Researcher: The surface this nanobody covers is a stretch of strands with neighbouring loops and helices, where hydrophobic side chains lie among asparagines and glutamates. It belongs to holo-[acyl-carrier-protein] synthase from Abyssicoccus albus.

The target sequence is: MIVGVGTDITTVSRFERIIEKNARFAAKILTPSELSVYNDKKGMNQLQYLAGRFAVKEAVAKAFGTGIGELNFQHIECLNNELGAPIVNVINNRIDSRYHNLMIHASISHNEDQVVAFVVIEEECVE

The starting nanobody is: QVQLQESGGGLVQAGGSLRLSCAASGNPISKKDMGWYRQAPGKEREFVAAIFRDDSTTYADSVKGRFTISRDNAKNTVYLQMNSLKPEDTAVYYCASLNYGYWGQGTQVTVSS

The two are predicted to dock like this:
């Protein structure tokens, strides 16, 4: 059963200006593992990665109906498997117990200057 | 009502090895992305390793080359082989079903110098 849906769209190029003004911005958004991936990228690929992680974390917060305030960016981690599929995990124990056994599905798409993230949260049946 | 039970933690000297186990009950782990996280006192939980349902793996930079994640679908169990342990590996280690935010109770690993 689907229990939440979230979307977020953002402009990639705005992140260039943001990180110029605040050198620590990426470290605030990205977990250490994500930051390692980010630091290995260059140019537009680096900005697209940051924008994508920002968008997916916003979309997750929207899908839970809490906004990002209750979940912070460091508590949402988006990894990629070898096929490049995004694998999202919420990595703190502040999630209400009623949200246990929820499955998070995410998709991220971009063009040259825009990134969209789409998140569906469904309840896993374990009966 | 998926349950994850970690075991295999303990006290070990630097340079030593441990193997952690995570026994799952309920849904088969063959259909899940599974991982290990750790939490040292006063720190946030941090990613250690993942094994995805396509059997691909990924590791945090701090453990790459020293730790190996694997699974046995017949036993519904995920393993973390930890070699060349360092004092900074001291933490409670948690098994997780990725995408779900679901965690085991944790097992303590302590590495003495």
């Amino acid at each position: 059963m689907i229990v939440g849906v979230g979307t977020d769209i953002t402009t990639v190029s705005r992140f260039e200006r943001i990180i110029e003004k605040n050198a620590r911005f990426a470290a605030k958004i990205l977990t250490p593992s994500e930051l390692s991936v980010y630091n290995d990228k260059k140019g537009m690929n680096q900005l697209q990665y940051l924008a994508g992680r920002f968008a997916v974390k916003e979309a997750v917060a929207k899908a839970f109906g809490t906004g990002i305030g209750e979940l912070n960016f460091q508590h949402i981690e988006c990894l990629n498997n070898e096929l490049g599929a995004p694998i999202v995990n919420v990595i703190n124990n502040r999630i209400d117990s009623r949200y246990h056994n929820l499955m998070i599905h995410a998709s991220i798409s971009h063009n040259e200057d825009q990134v969209v993230a789409f998140v569906v949260i469904e309840e896993e049946c374990v009966e | 009502q998926v349950q994850l039970q970690e075991s295999g933690g303990g006290l070990v000297q630097a340079g030593g090895s441990l193997r952690l186990s995570c026994a799952a009950s309920g849904n088969p782990i063959s259909k899940k992305d599974m991982g290990w996280y750790r939490q040292a006192p006063g720190k946030e939980r941090e990613f250690v390793a993942a094994i995805f349902r396509d059997d691909s793996t990924t590791y945090a930079d701090s453990v790459k080359g020293r730790f190996t994640i694997s699974r046995d679908n017949a036993k519904n169990t995920v393993y973390l082989q930890m070699n060349s342990l360092k004092p900074e590996d001291t933490a409670v280690y948690y098994c997780a079903s990725l995408n779900y935010g679901y965690w085991g109770q944790g097992t303590q690993v302590t590495v003495s110098s």

Modeller: All structures and binding outcomes here are computed predictions, with no experimental measurement behind them. Residues are numbered sequentially along each chain, not by an antibody scheme.

Researcher: The first round pairs N27G in CDR1 with S97G in CDR3. Binder Asn27 hydrogen-bonds to target Glu124, while binder Ser97 has no consistent partner. What happens?

Modeller: The pair is expected to enhance affinity and is carried forward. Gly27 makes no lasting contact, Gly97 grazes target Asn89, and binder Asn99 gains a hydrogen bond to the backbone of target Ile104. The glycines may let the loops settle more comfortably, but neither can be credited alone.

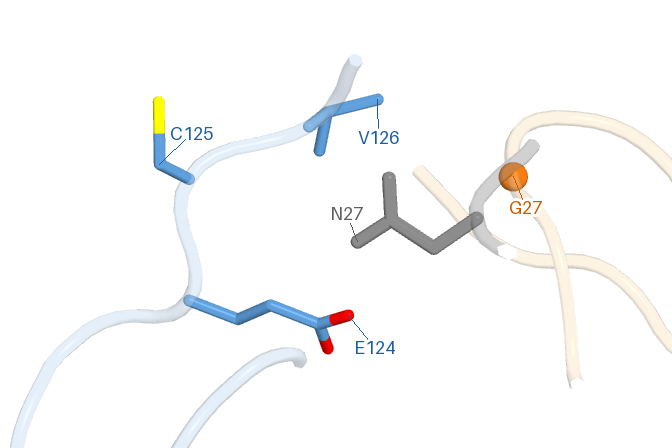
N27G beside target Glu124, Cys125 and Val126, with the old side chain in gray, the new residue in orange and target residues in blue. These views use one predicted model apiece and draw its polar contacts as dashes; some don't hold up in repeat predictions, and the text doesn't count them.

Researcher: In CDR3, Tyr100 rests against target Met103 and Glu124. What does Y100N do?

Modeller: Predicted binding is essentially unchanged, so tyrosine stays. The asparagine forms hydrogen bonds with target Asn89 and the backbone of target Val90, Tyr99 and Leu102. However, binder Asp33 and Phe52 lose their packing against target Ile87, so gains and losses may cancel.

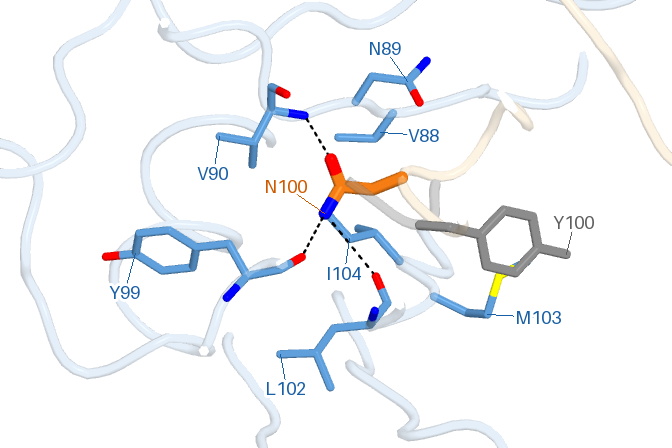
Y100N among target residues including Asn89, Val90, Tyr99, Leu102 and Met103.

Researcher: What about D33N in CDR1, where the aspartate lies against target Ile87?

Modeller: Predicted binding is improved, and the mutation joins the best design so far. Asn33 still meets that isoleucine, while hydrogen bonds from binder Tyr37 to target Asn89 and from binder Asn99 to target Val88 disappear. The contacts don't explain the gain, though a neutral amide may be easier than a charge to bury beside a hydrophobic residue.

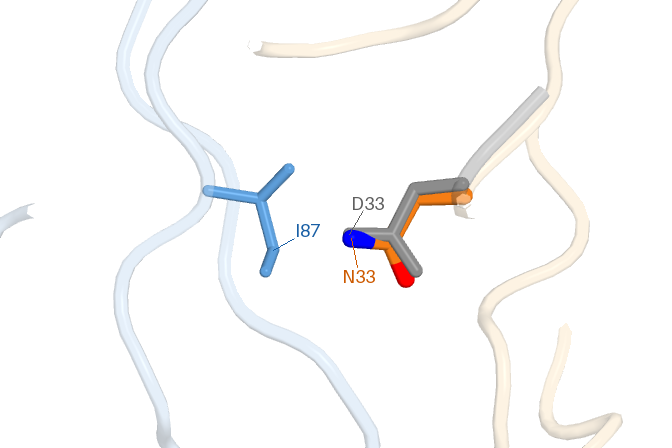
D33N next to target Ile87.

Researcher: Asp54 in CDR2 only brushes the target loop of Asn81, Glu82 and Leu83. How does D54R fare?

Modeller: It is expected to enhance affinity, and it is kept. Arg54 leans on target Glu82, binder Phe52 gains packing with target Leu79, and binder Ser56 shifts its hydrogen bond from the backbone of that glutamate to its side chain. Removing a negative charge beside the glutamate plausibly relieves repulsion.

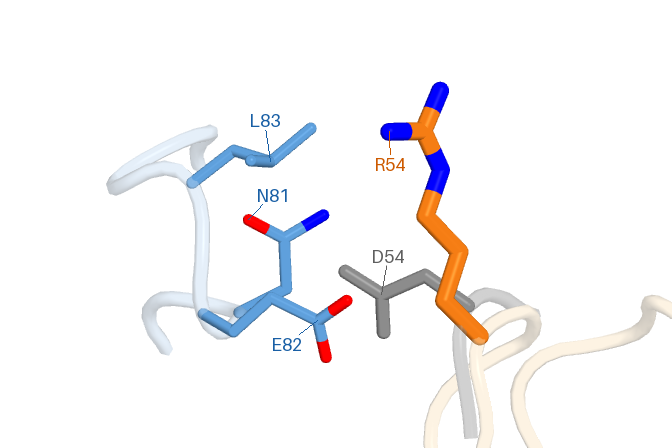
D54R with target Asn81, Glu82 and Leu83.

Researcher: Also in CDR2, Phe52 covers target Leu79, Asn80, Asn81 and Ile87. What follows from F52I?

Modeller: Predicted binding is greatly reduced, so phenylalanine remains. The mutant cannot be placed reliably on the target, leaving no new contacts to interpret. A likely explanation is that this patch needs a broad, flat ring, which a smaller, branched side chain cannot replace.

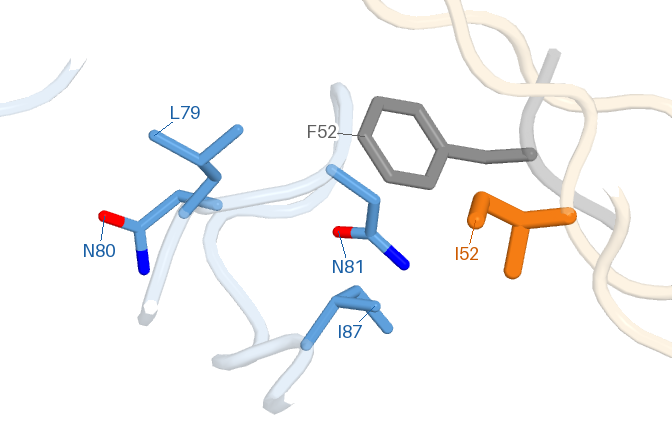
F52I with target Leu79, Asn80, Asn81 and Ile87.

Researcher: Gly101 in CDR3 hydrogen-bonds, backbone to backbone, with target Asn101. What is the effect of G101N?

Modeller: This mutation is expected to reduce affinity and is dropped. The new asparagine bonds to the backbone of target Tyr99, but the original pairing goes, as does binder Arg45's contact with target Asn93. Binder Arg54 gains a salt bridge to target Glu82, apparently without compensating. A side chain here probably disturbs the close approach of the backbones.

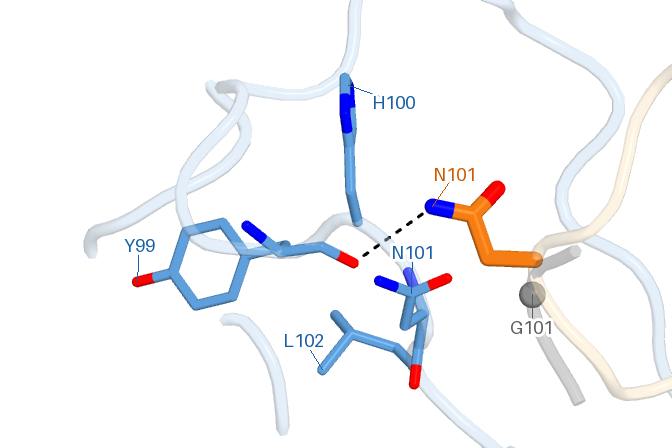
G101N near target Tyr99, His100, Asn101 and Leu102.

Researcher: Suppose K32N in CDR1 comes together with Y100N. At this stage binder Lys32 has no persistent contact, and binder Tyr100 sits against target Met103.

Modeller: Predicted binding is reduced, and neither is adopted. Asn32 finds no partner, Asn100 only skims target Asn101, Leu102 and Met103, and binder Asn33 loses its packing with target Ile87. Looser packing may be responsible. Y100N alone is neutral in an earlier design, but that different background prevents assigning the loss to K32N.

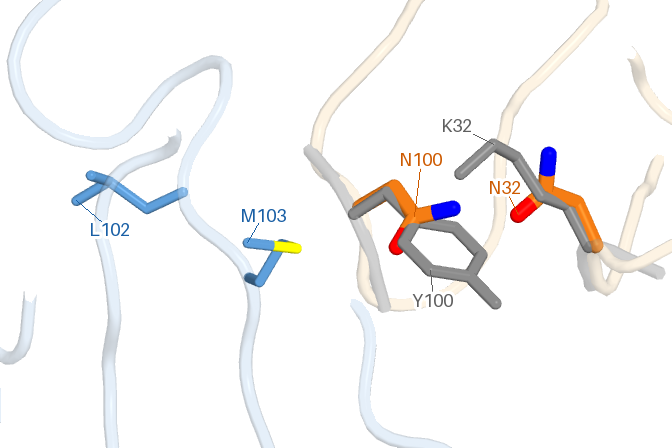
Y100N and K32N, with target Leu102 and Met103.

Researcher: Back in CDR2, Ser56 touches target Glu82 and hydrogen-bonds to it. What does S56G bring?

Modeller: Predicted binding is improved, making this the best design so far. Gly56 has only slight contact with the glutamate, but binder Arg54 gains a backbone hydrogen bond to it. Glycine's flexibility may help CDR2 fit around the target loop.

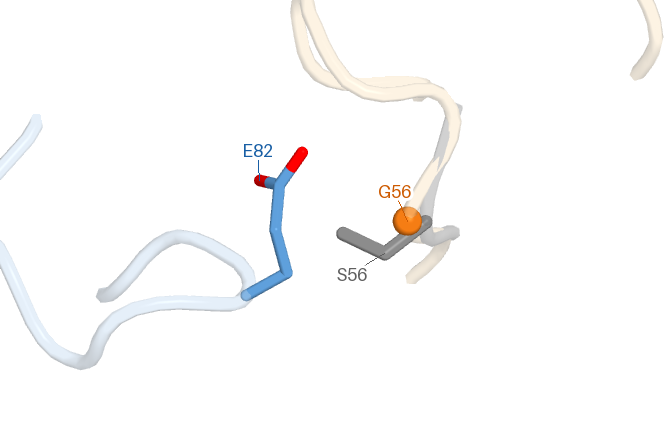
S56G beside target Glu82.

Researcher: Another round combines F52W and R53E in CDR2. Phe52 still spans target Leu79, Asn80, Asn81 and Ile87, while binder Arg53 just reaches target Glu82.

Modeller: Together they are expected to enhance affinity, and both are retained. Trp52 covers the same patch and extends to target Glu82, which Glu53 hardly contacts. The larger ring is a plausible contributor, although the two mutations' effects cannot be separated.

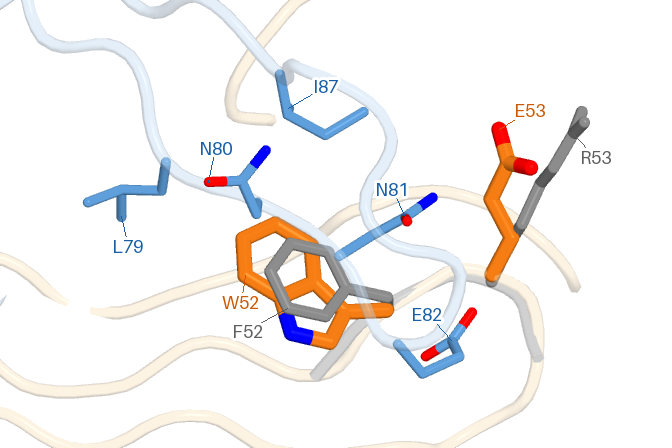
F52W and R53E with target Leu79, Asn80, Asn81, Glu82 and Ile87.

Researcher: Binder Arg54 now lies along target Glu82 and Leu83, with a backbone hydrogen bond to the glutamate. And R54Y?

Modeller: Predicted binding is about the same, so arginine stays. Tyrosine preserves the bond and packing with target Glu82, though not the contact with Leu83. This suggests that the earlier gain owes more to replacing aspartate than to adding a positive charge.

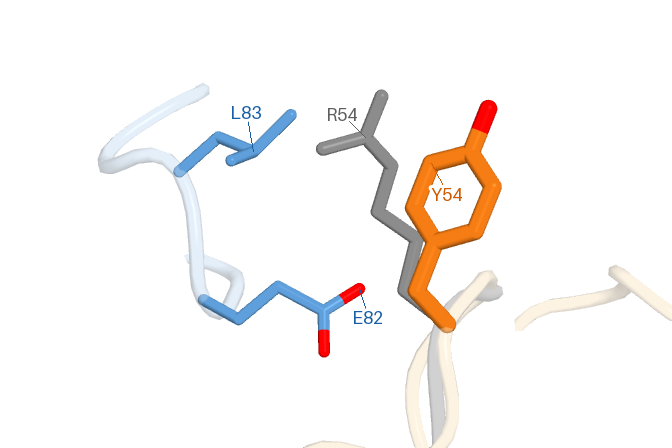
R54Y alongside target Glu82 and Leu83.

Researcher: In CDR3, Leu98 presses against target Asn89. How does L98G compare?

Modeller: It is expected to reduce affinity, and leucine is kept. Gly98 gives up that packing and merely grazes target Met103. Removing the side chain probably leaves a gap and may loosen the loop.

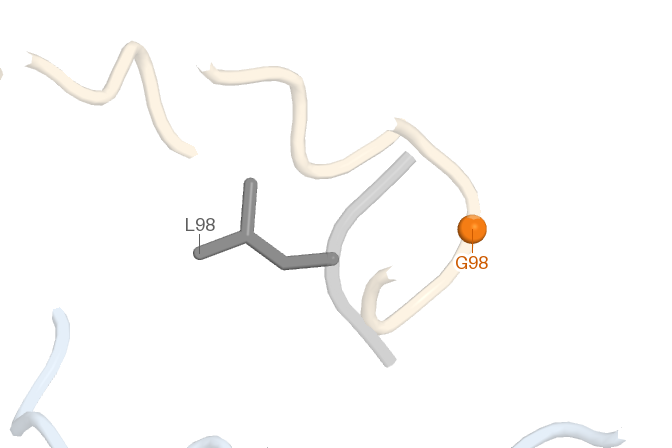
L98G, with the old binder laid onto the new pose and no target residue close enough to draw.

Researcher: Further along CDR3, Tyr102 rests on target Glu124 and hydrogen-bonds to it. What about Y102F?

Modeller: Predicted binding is effectively unchanged, and the mutation is not taken up. Lacking the hydroxyl, Phe102 leaves the glutamate and lightly touches target Asn101, against which binder Gln1 no longer packs. The tyrosine's hydrogen bond seems to contribute little, perhaps because water can replace it.

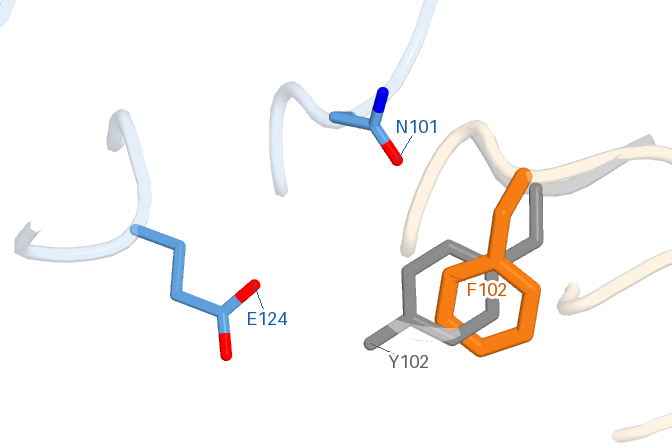
Y102F with target Asn101 and Glu124.

Researcher: Returning to binder Leu98 and its contact with target Asn89, what does L98M do?

Modeller: It leaves predicted binding roughly unchanged, so Leu98 remains. Methionine makes glancing contacts with target Leu79, Ile87, Val88 and Asn89, and binder Gln1 again loses its packing with target Asn101. Set beside the glycine result, this suggests that hydrophobic bulk matters more than exact shape.

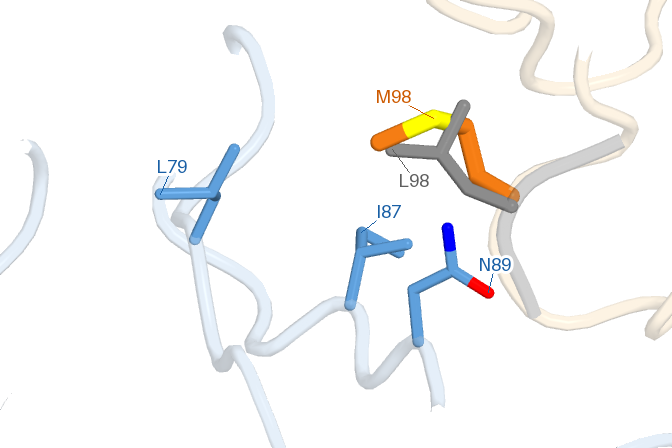
L98M near target Leu79, Ile87 and Asn89.

Researcher: Binder Gly101 still pairs with the backbone of target Asn101. What comes of G101S?

Modeller: Predicted binding is reduced, and glycine stays. Ser101 hydrogen-bonds to target Asn89 instead, and binder Asn99 gains a backbone pairing with target Val88. Both replacements for this glycine lose its backbone bond, so even a small side chain may shift the loop unfavorably.

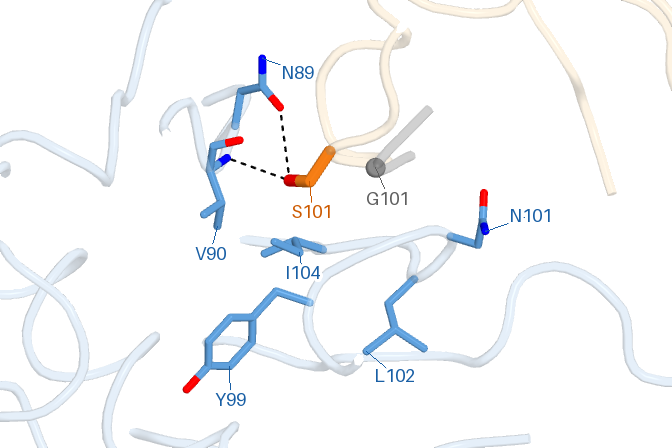
G101S among target residues including Asn89, Tyr99 and Asn101.

Researcher: What if Y102L replaces the binder tyrosine that touches and bonds to target Glu124?

Modeller: No appreciable change in affinity is expected, and the best design so far stands. Leu102 only brushes target Asn101, while binder Asn99 gains a backbone pairing with target Val88. The ring appears to be as dispensable as its hydroxyl.

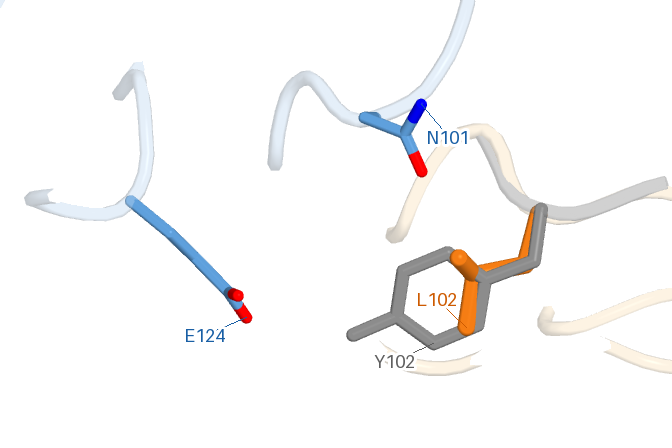
Y102L with target Asn101 and Glu124.

Researcher: In CDR1, Asn33 sits against target Ile87. How does N33L turn out?

Modeller: The mutation is expected to reduce affinity and is left out. Leu33 still meets the isoleucine, but target Asn89 loses its hydrogen bond with binder Tyr37 and its packing with binder Leu98. The bulkier, nonpolar side chain may displace neighbours that a compact amide accommodates.

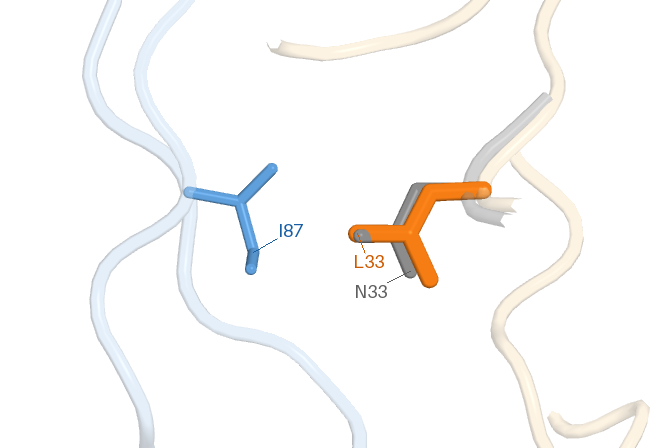
N33L next to target Ile87.

Researcher: Which design comes out best overall?

Modeller: The one carrying N27G, D33N, F52W, R53E, D54R, S56G and S97G. Its predicted binding is greatly improved over the start, and its interface is modelled with confidence.

Its sequence is: QVQLQESGGGLVQAGGSLRLSCAASGGPISKKNMGWYRQAPGKEREFVAAIWERDGTTYADSVKGRFTISRDNAKNTVYLQMNSLKPEDTAVYYCAGLNYGYWGQGTQVTVSS

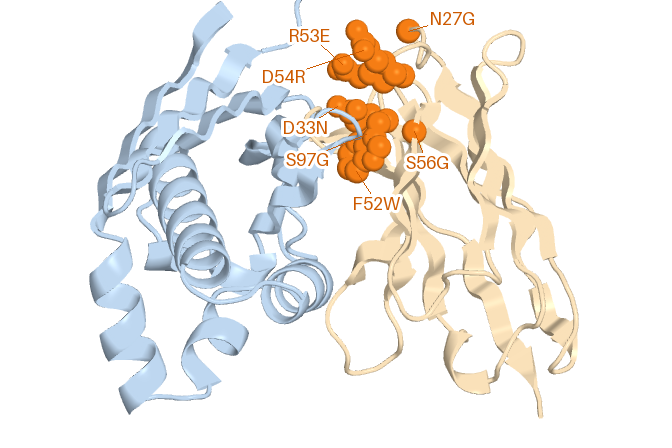
The whole final complex, with the target pale blue, the binder pale orange and side chains that differ from the start as orange spheres.

Researcher: What does this target want from a binder, then?

Modeller: In CDR2, the predictions favor a large aromatic at position 52, spread over target Leu79, Ile87 and Asn80 through Glu82. Arginine or tyrosine suits binder position 54, and glycine suits 56. In the final model, both positions make backbone hydrogen bonds to target Glu82. In CDR1, a compact, neutral, polar residue is preferred at 33, against target Ile87.

In CDR3, they favor hydrophobic bulk at 98 and glycine at 101. Binder Asn99, Tyr100 and Gly101 pair backbone to backbone with target Ile104, Leu102 and Asn101, respectively, while binder position 102 tolerates tyrosine, phenylalanine or leucine.

Around these loops, framework Tyr37, Phe47 and Trp103 meet target residues including Glu77, Leu79 and Ile91, and binder Lys32 forms a salt bridge with target Glu124 in the final model, though no round isolates their contributions.

The predictions argue against isoleucine at binder position 52 above all, and also against aspartate at 33 or 54, leucine at 33, glycine at 98, and asparagine or serine at 101. They favor preserving the aromatic cover and the backbone pairing over adding side-chain hydrogen bonds at their expense.